Reshaping a minibinder against a HEPN domain-containing protein

The surface this binder covered was mostly helical, a stretch of valines, leucines and a tyrosine interspersed with charged residues, several of them arginines. It belongs to a HEPN domain-containing protein from Rhodospirillales. The binder, 80 residues long, met it with two helices and the loop between them.

Target sequence: MKRKRYFPRPQPAGAVRPFETAEEAWFWFMRAHRARRDGQRFEAGGGMARPCEADDVYLAAVTLVRAGVLKVLHLRTLLEFGARDRPPDARLRDEARPARLWDEALDRMTTVLRRKGILA

Starting binder: SYEDTAEVLEEMREFPSENPPEGELEFALAVLEQILREVRAELAAAGGDDPEREALIAEIRALIEEVEAELRAKREARNQ

A model of the two together, with the target as the first chain:
């Protein structure tokens, strides 16, 4: 018995591309979250196809928080500067400590995000 | 510190989407639970008599209950 084959789906928009860094993924997730909170449409920055849903980034962060890997100070920095859509600037007096925490937090997230296919 | 914890808690009050998906609620819950753990540790280290931290703990527990209730409701709605 012969079975019909569907036409290939028109998903030519270049293969889904993982984010290059945890920082890129975090800003993307923060933008997606803000758009949802504000009832706005979210369009992926730079025309990049989504490698995941925003909830996948949430769940990666949950894993690290529950394992005690991310602390309140890490979360404060990630949320504050994620909301500002820019990293802390280590050259500024008031942002030097946040910049260290930002780098530390994102470094800790890198392994989990890579394992999930969110990062390259 | 109390200021760092209070700041994250304030962010968590403003964080929720209008109709948050389960992943967002799981994240909010995990953050609130981490804040609670750290405030409790600070209270114990200070000798246990700190009304500001005790009030903060009560507030965090109330928020956790709200998030848990919403998460439970989302899970039930998904199963219908």
């Amino acid at each position: 018995m012969k079975r019909k084959r569907y036409f290939p789906r028109p998903q030519p928009a270049g293969a889904v591309r993982p984010f290059e860094t945890a920082e890129e993924a975090w800003f993307w997730f923060m933008r997606a979250h803000r758009a949802r909170r504000d009832g706005q449409r979210f369009e992926a920055g730079g025309g990049m196809a989504r490698p995941c849903e925003a909830d996948d980034v949430y769940l990666a962060a949950v894993t690290l928080v529950r394992a005690g890997v991310l602390k309140v100070l890490h979360l404060r920095t990630l949320l504050e500067f994620g909301a500002r859509d820019r990293p802390p600037d280590a050259r500024l007096r008031d942002e030097a400590r946040p910049a260290r925490l930002w780098d530390e937090a994102l470094d800790r997230m890198t392994t989990v995000l890579r394992r999930k296919g969110i990062l390259a | 510190s109390y200021e760092d914890t209070a700041e994250v808690l304030e962010e968590m009050r403003e964080f929720p989407s209008e109709n948050p998906p389960e992943g967002e609620l799981e994240f909010a819950l995990a953050v609130l639970e981490q804040i609670l753990r750290e405030v409790r540790a600070e209270l114990a280290a200070a000798g246990g008599d700190d009304p500001e931290r005790e009030a903060l703990i009560a507030e965090i527990r109330a928020l956790i209950e709200e998030v848990e209730a919403e998460l439970r409701a989302k899970r039930e709605a998904r199963n219908q």

Every structure and every verdict on binding here was computed rather than measured. Each design was made from the best one so far, the baseline, and compared with it.

With E38W, predicted binding fell sharply. Glu38, on the binder's second helix, had rested against the target's Val72 and hydrogen-bonded to its backbone. The tryptophan variant had no reliable placement on the target, so the cause was uncertain, though the ring may have been too bulky.

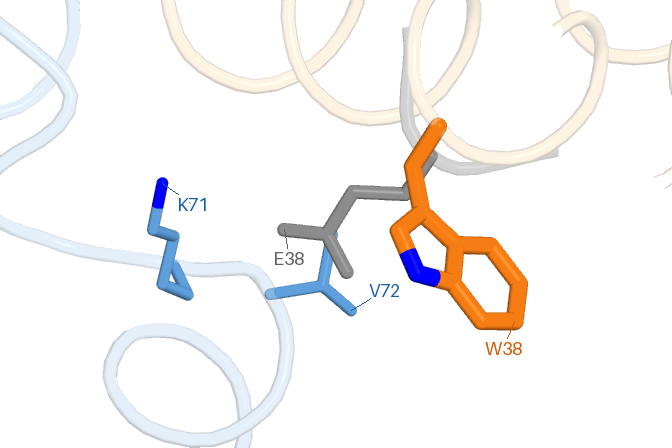
E38W overlaid on the earlier pose, with the old side chain gray, the new one orange and the target's Lys71 and Val72 blue. Dashes in these pictures mark polar contacts in a single prediction; a bond that most other predictions lack is treated as absent in the text.

Given E38L, the design was expected to fall far short of the baseline. It could not be placed with confidence either. Leucine is much smaller than tryptophan, which suggested that losing glutamate's charge or polarity mattered more than bulk.

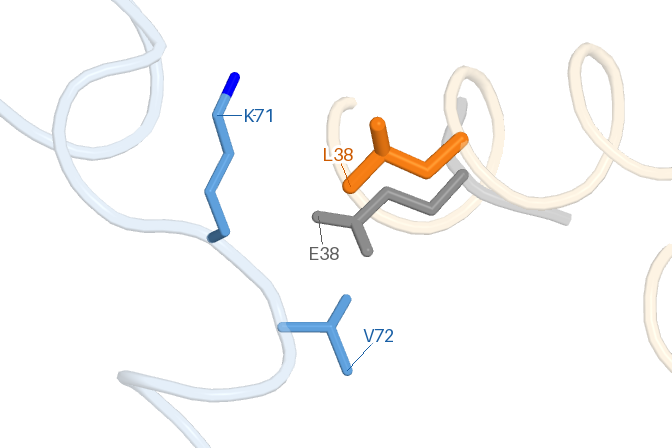
E38L overlaid on the earlier pose, beside the target's Lys71 and Val72.

Q34L seemed to leave predicted affinity higher. The binder's Gln34 had lain against the target's Val65 and Lys71, and leucine kept both while adding Val72. A nonpolar side chain probably suited those valines better. The gain came even though the target's Val72 lost its contact with the binder's Val8 and its hydrogen bond to Glu38. This became the baseline.

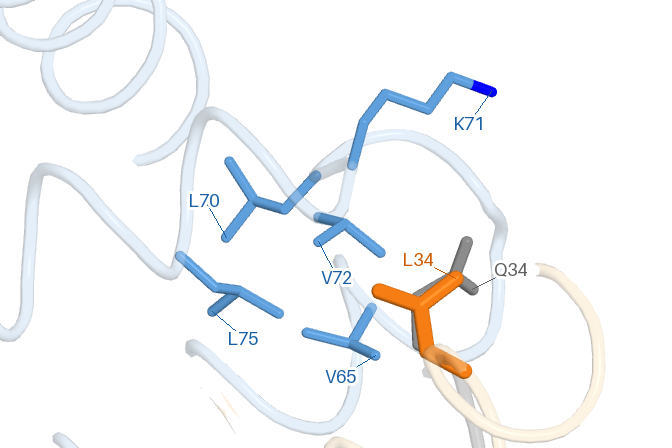
Q34L among the target's Val65, Leu70, Lys71, Val72 and Leu75.

E11L/E14Q likely made a tighter binder, according to the prediction, and both swaps were carried forward. On the first helix, Glu11 had only grazed the target's Leu79, while leucine brushed Arg76 and Glu80 as well. Gln14 kept the backbone hydrogen bond to the target's Arg37, and the binder's Glu33 gained a salt bridge to the target's Arg66. Removing an acid near Glu80 may have helped, but neither swap was tested alone.

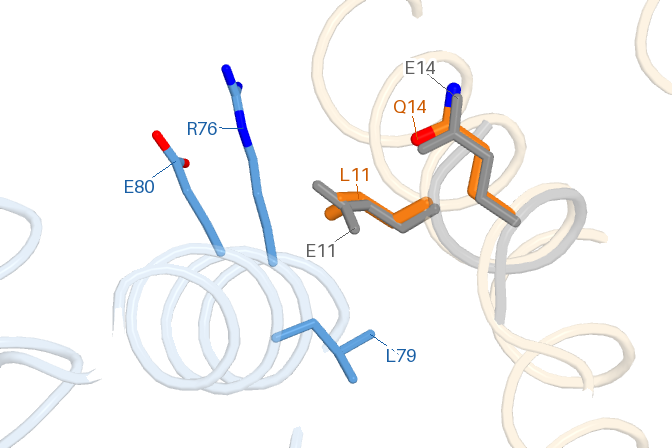
E11L/E14Q with the target's Arg76, Leu79 and Glu80.

After E24Q/F27M, computed binding was greatly reduced. Glu24 had formed a salt bridge with the target's Arg36, and Phe27 had nestled among the target's Tyr58, Ala61, Val62 and Leu79. No dependable complex emerged, and losing the charge, the ring or both could have been responsible.

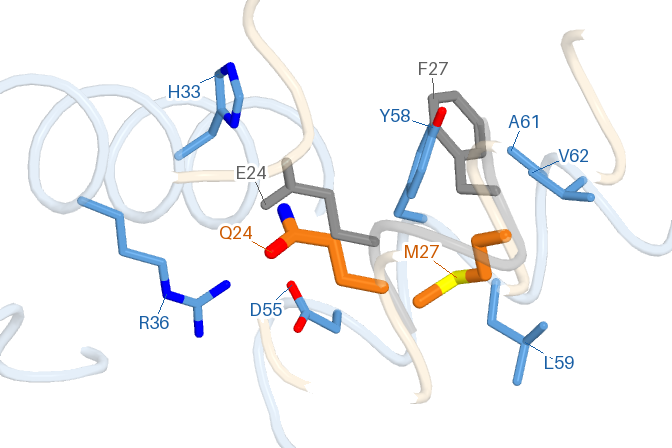
E24Q/F27M with target residues including Arg36, Tyr58, Ala61 and Val62.

The P21W design was expected to bind less well than the baseline. Pro21, in the binder's loop, had touched the target's Arg36 and Asp55. Tryptophan kept both and reached Ala54, so its contacts did not explain the decline. Proline's rigidity may have helped shape the loop.

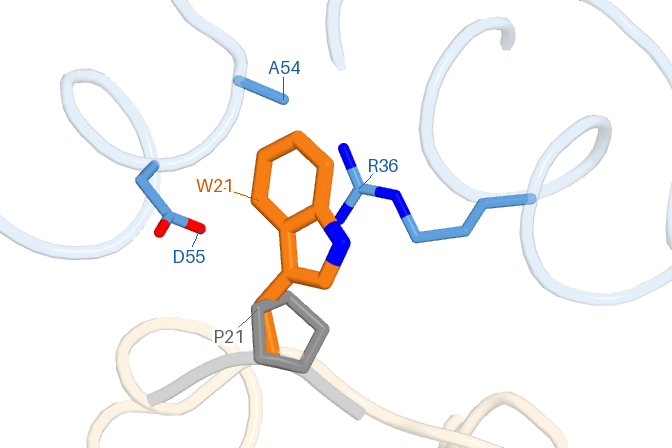
P21W beside the target's Arg36, Ala54 and Asp55.

E24N appeared to lower modelled affinity. Asparagine made hydrogen bonds to the target's His33 and Tyr58 but gave up the salt bridge with Arg36. A shorter, neutral side chain was apparently a poor substitute for an acid facing that arginine.

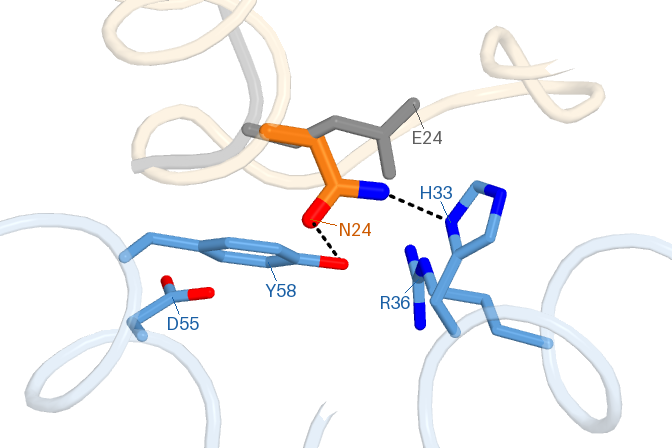
E24N with the target's His33, Arg36, Asp55 and Tyr58.

E26D/E38L was predicted to make a much looser binder. Aspartate, one carbon shorter than Glu26, lost the salt bridge to the target's Arg66. Leu38 still touched the target's Val72, though the binder's Ile35 no longer did. Since E38L had already fared badly alone, the cost of E26D was unclear.

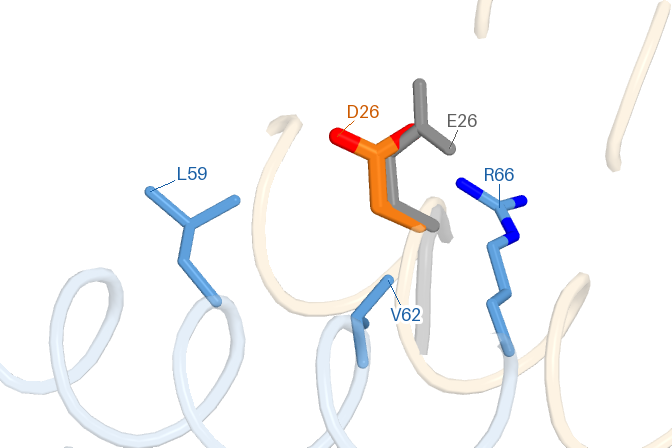
E26D near the target's Leu59, Val62 and Arg66.

Following F15M/P16A, predicted binding was about unchanged, and the baseline stayed. Phe15 had contacted the target's His33, Tyr58 and Leu79, whereas methionine held only His33, without the backbone hydrogen bond. Alanine lost Pro16's faint contact with the target's Arg37. The binder's Leu11 and Met12 settled against the target's Leu79, perhaps compensating.

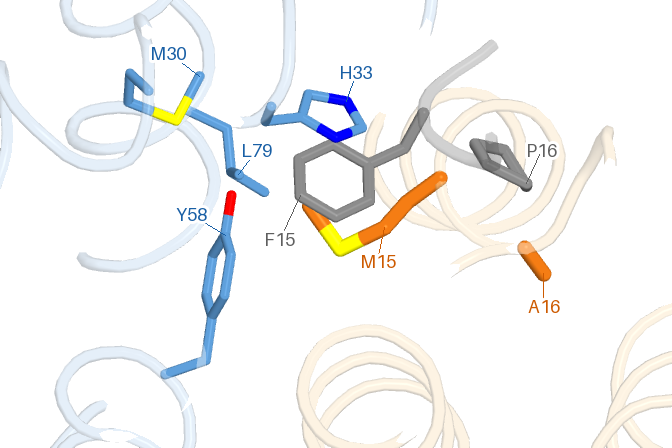
F15M/P16A with the target's Met30, His33, Tyr58 and Leu79.

With A30M/L34A, binding was expected to trail the baseline badly. Ala30 had sat against the target's Val62, Val65 and Arg66, one helical turn from the binder's Leu34. Methionine may have crowded the first site while alanine underfilled the second, but there was no trustworthy structure to check.

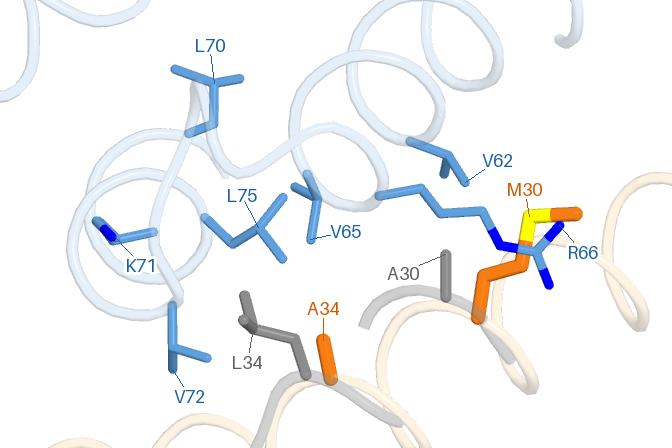
A30M/L34A with target residues including Val62, Val65, Arg66 and Val72.

F27Y seemed to leave computed affinity far lower, with no convincing bound arrangement. The swap added only a hydroxyl to the binder's ring. In the nonpolar pocket formed by the target's Tyr58, Ala61, Val62 and Leu79, that group probably lacked room or a hydrogen-bonding partner.

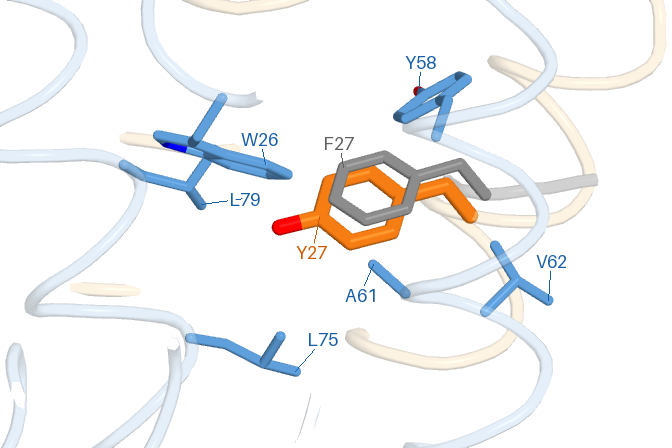
F27Y among the target's Trp26, Tyr58, Ala61, Val62, Leu75 and Leu79.

V8W likely loosened binding a great deal, as modelled. Val8, on the first helix, had leaned on the target's Arg76. The variant's position was unresolved, but so large a ring could have pushed that helix away from the target.

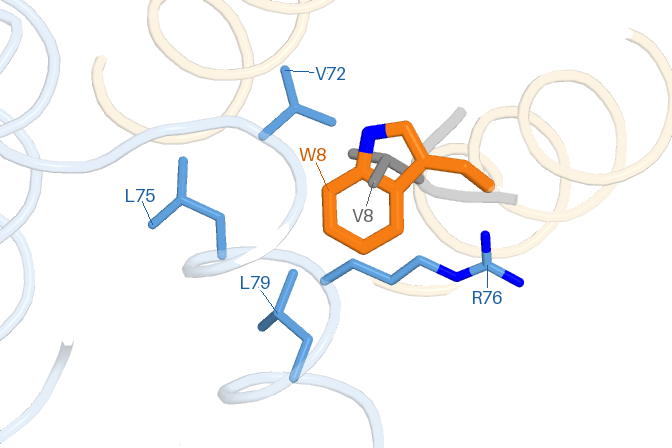
V8W near the target's Val72, Leu75, Arg76 and Leu79.

After V8S/A30V, predicted binding dropped steeply, again without a reliable complex. Serine offered less nonpolar surface to the target's Arg76, and valine put a branched side chain where alanine had fitted against the target's Val62 and Val65. Either could have done the damage.

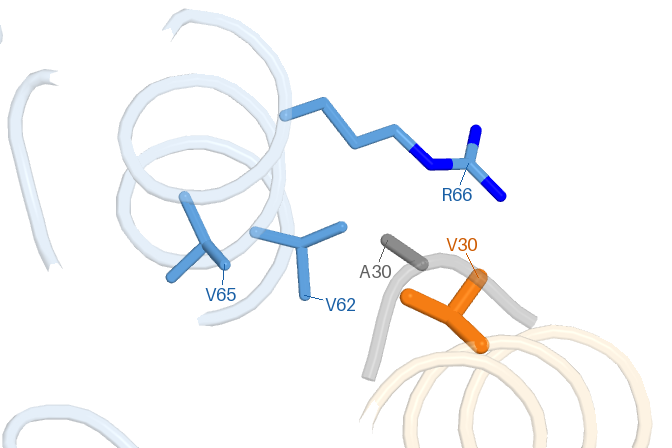
A30V facing the target's Val62, Val65 and Arg66.

Given E26R/F27W, the design was expected to bind far more weakly than the baseline. Its contacts could not be established. Arginine replaced the acid paired with the target's Arg66, inviting repulsion, and tryptophan may have overfilled the pocket that held the binder's Phe27.

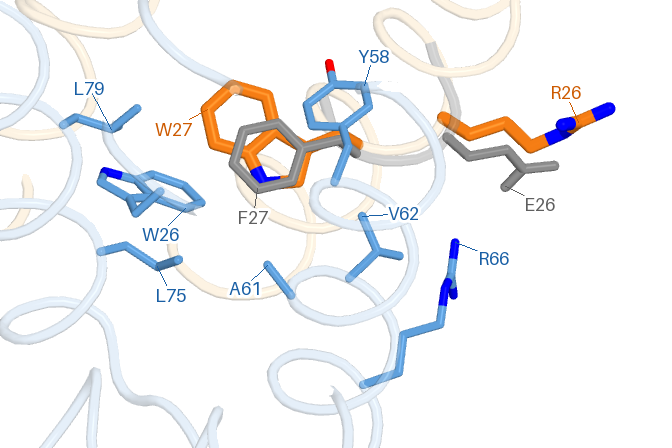
E26R/F27W with target residues including Tyr58, Val62, Arg66 and Leu79.

Q14G/P21N appeared to leave predicted affinity about where it was, and was not kept. Glycine preserved the hydrogen bond to the target's Arg37, as a backbone interaction allows. Asn21 traded proline's contacts with the target's Arg36 and Asp55 for a hydrogen bond to Asp55, possibly an even exchange.

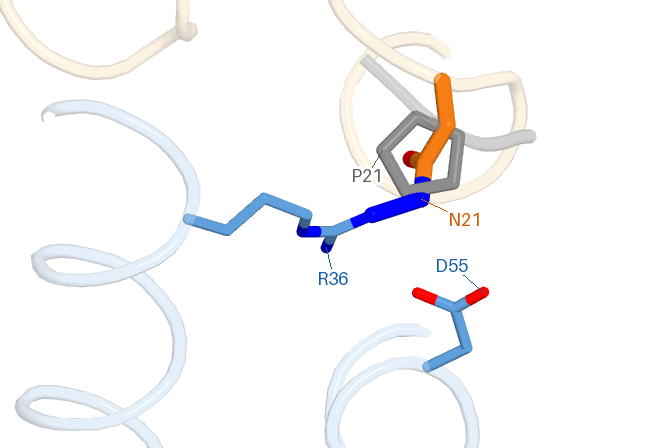
P21N beside the target's Arg36 and Asp55.

Q14E/F15M was computed to make the binder neither much tighter nor much looser, so the baseline stood. Glu14 retained the backbone bond to the target's Arg37, and this time methionine reached the target's His33, Tyr58 and Leu79, just as phenylalanine had. The result hinted that the binder's Gln14 was dispensable, although the paired swap left that unproven.

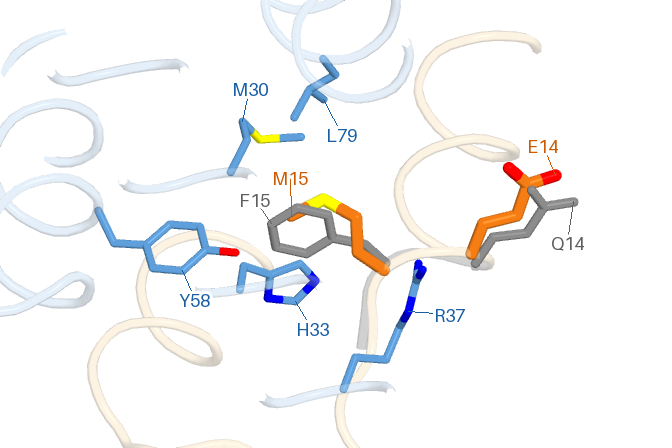
Q14E/F15M with the target's Met30, His33, Arg37, Tyr58 and Leu79.

With G23A, predicted binding improved, giving a new baseline. Gly23, near the start of the second helix, had scarcely reached the target's Asp55, Tyr58 and Leu59, while alanine sat against all three. Its methyl group probably filled a small gap and may also have steadied the helix. The binder's Glu33 lost its salt bridge to the target's Arg66 along the way.

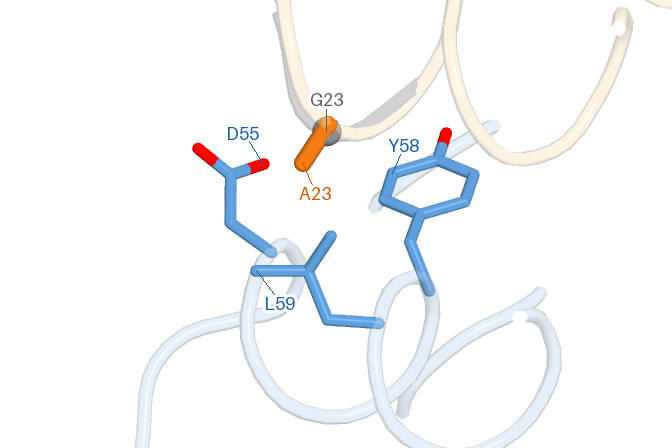
G23A facing the target's Asp55, Tyr58 and Leu59.

The P21I design was expected to fall short of that baseline in binding. Proline had rested on the target's Arg36, but isoleucine made no lasting contact, and the binder's Glu24 lost a hydrogen bond to the target's Tyr58. Like tryptophan, it may have disturbed the loop without offering asparagine's compensating hydrogen bond.

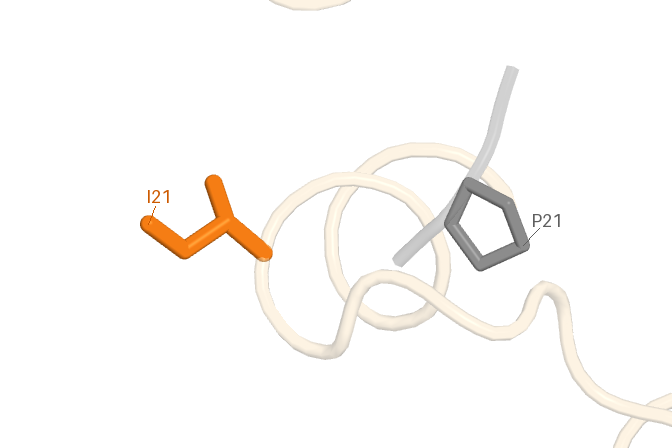
P21I with the old binder overlaid on the new pose and no target residue near enough to draw.

The best design overall combined E11L/E14Q/G23A/Q34L. It was predicted to bind far better than the starting binder, with a confidently modelled interface.

Final binder: SYEDTAEVLELMRQFPSENPPEAELEFALAVLELILREVRAELAAAGGDDPEREALIAEIRALIEEVEAELRAKREARNQ

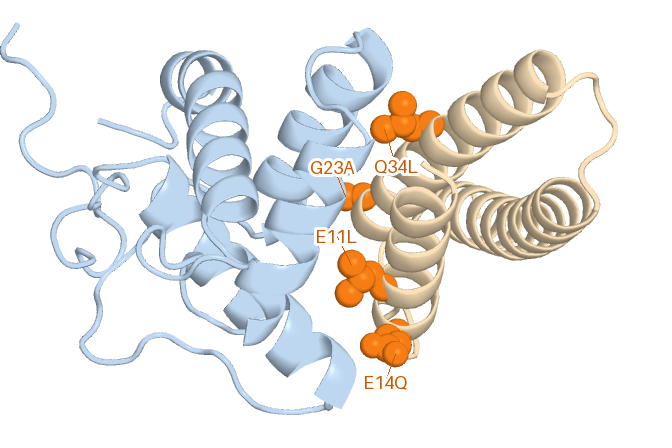
The final complex, with the target pale blue, the binder pale orange and the changed side chains as orange spheres.

For this target, the predictions favored a closely fitted nonpolar face on the binder's second helix. That meant alanine at 23 against the target's Tyr58 and Leu59, phenylalanine at 27 in the neighboring pocket, and leucine at 34 against the target's Val65 and Val72. Alanine also looked safest at 30, though larger residues were tried there only alongside other swaps. Around this core, the predictions favored glutamates at binder positions 24 and 38, and less certainly 26, facing the target's Arg36, Val72 and Arg66 respectively.

On the binder's first helix, they favored valine at 8 and, tentatively, leucine at 11. Position 14 bonded through its backbone and accepted varied side chains, while 15 accepted phenylalanine or methionine. The changes they argued against were a larger or more polar ring at 27, tryptophan at 8, bulky nonpolar residues at 21 or 38, and giving up the acids that paired with the target's Arg36 and Arg66 from positions 24 and 26.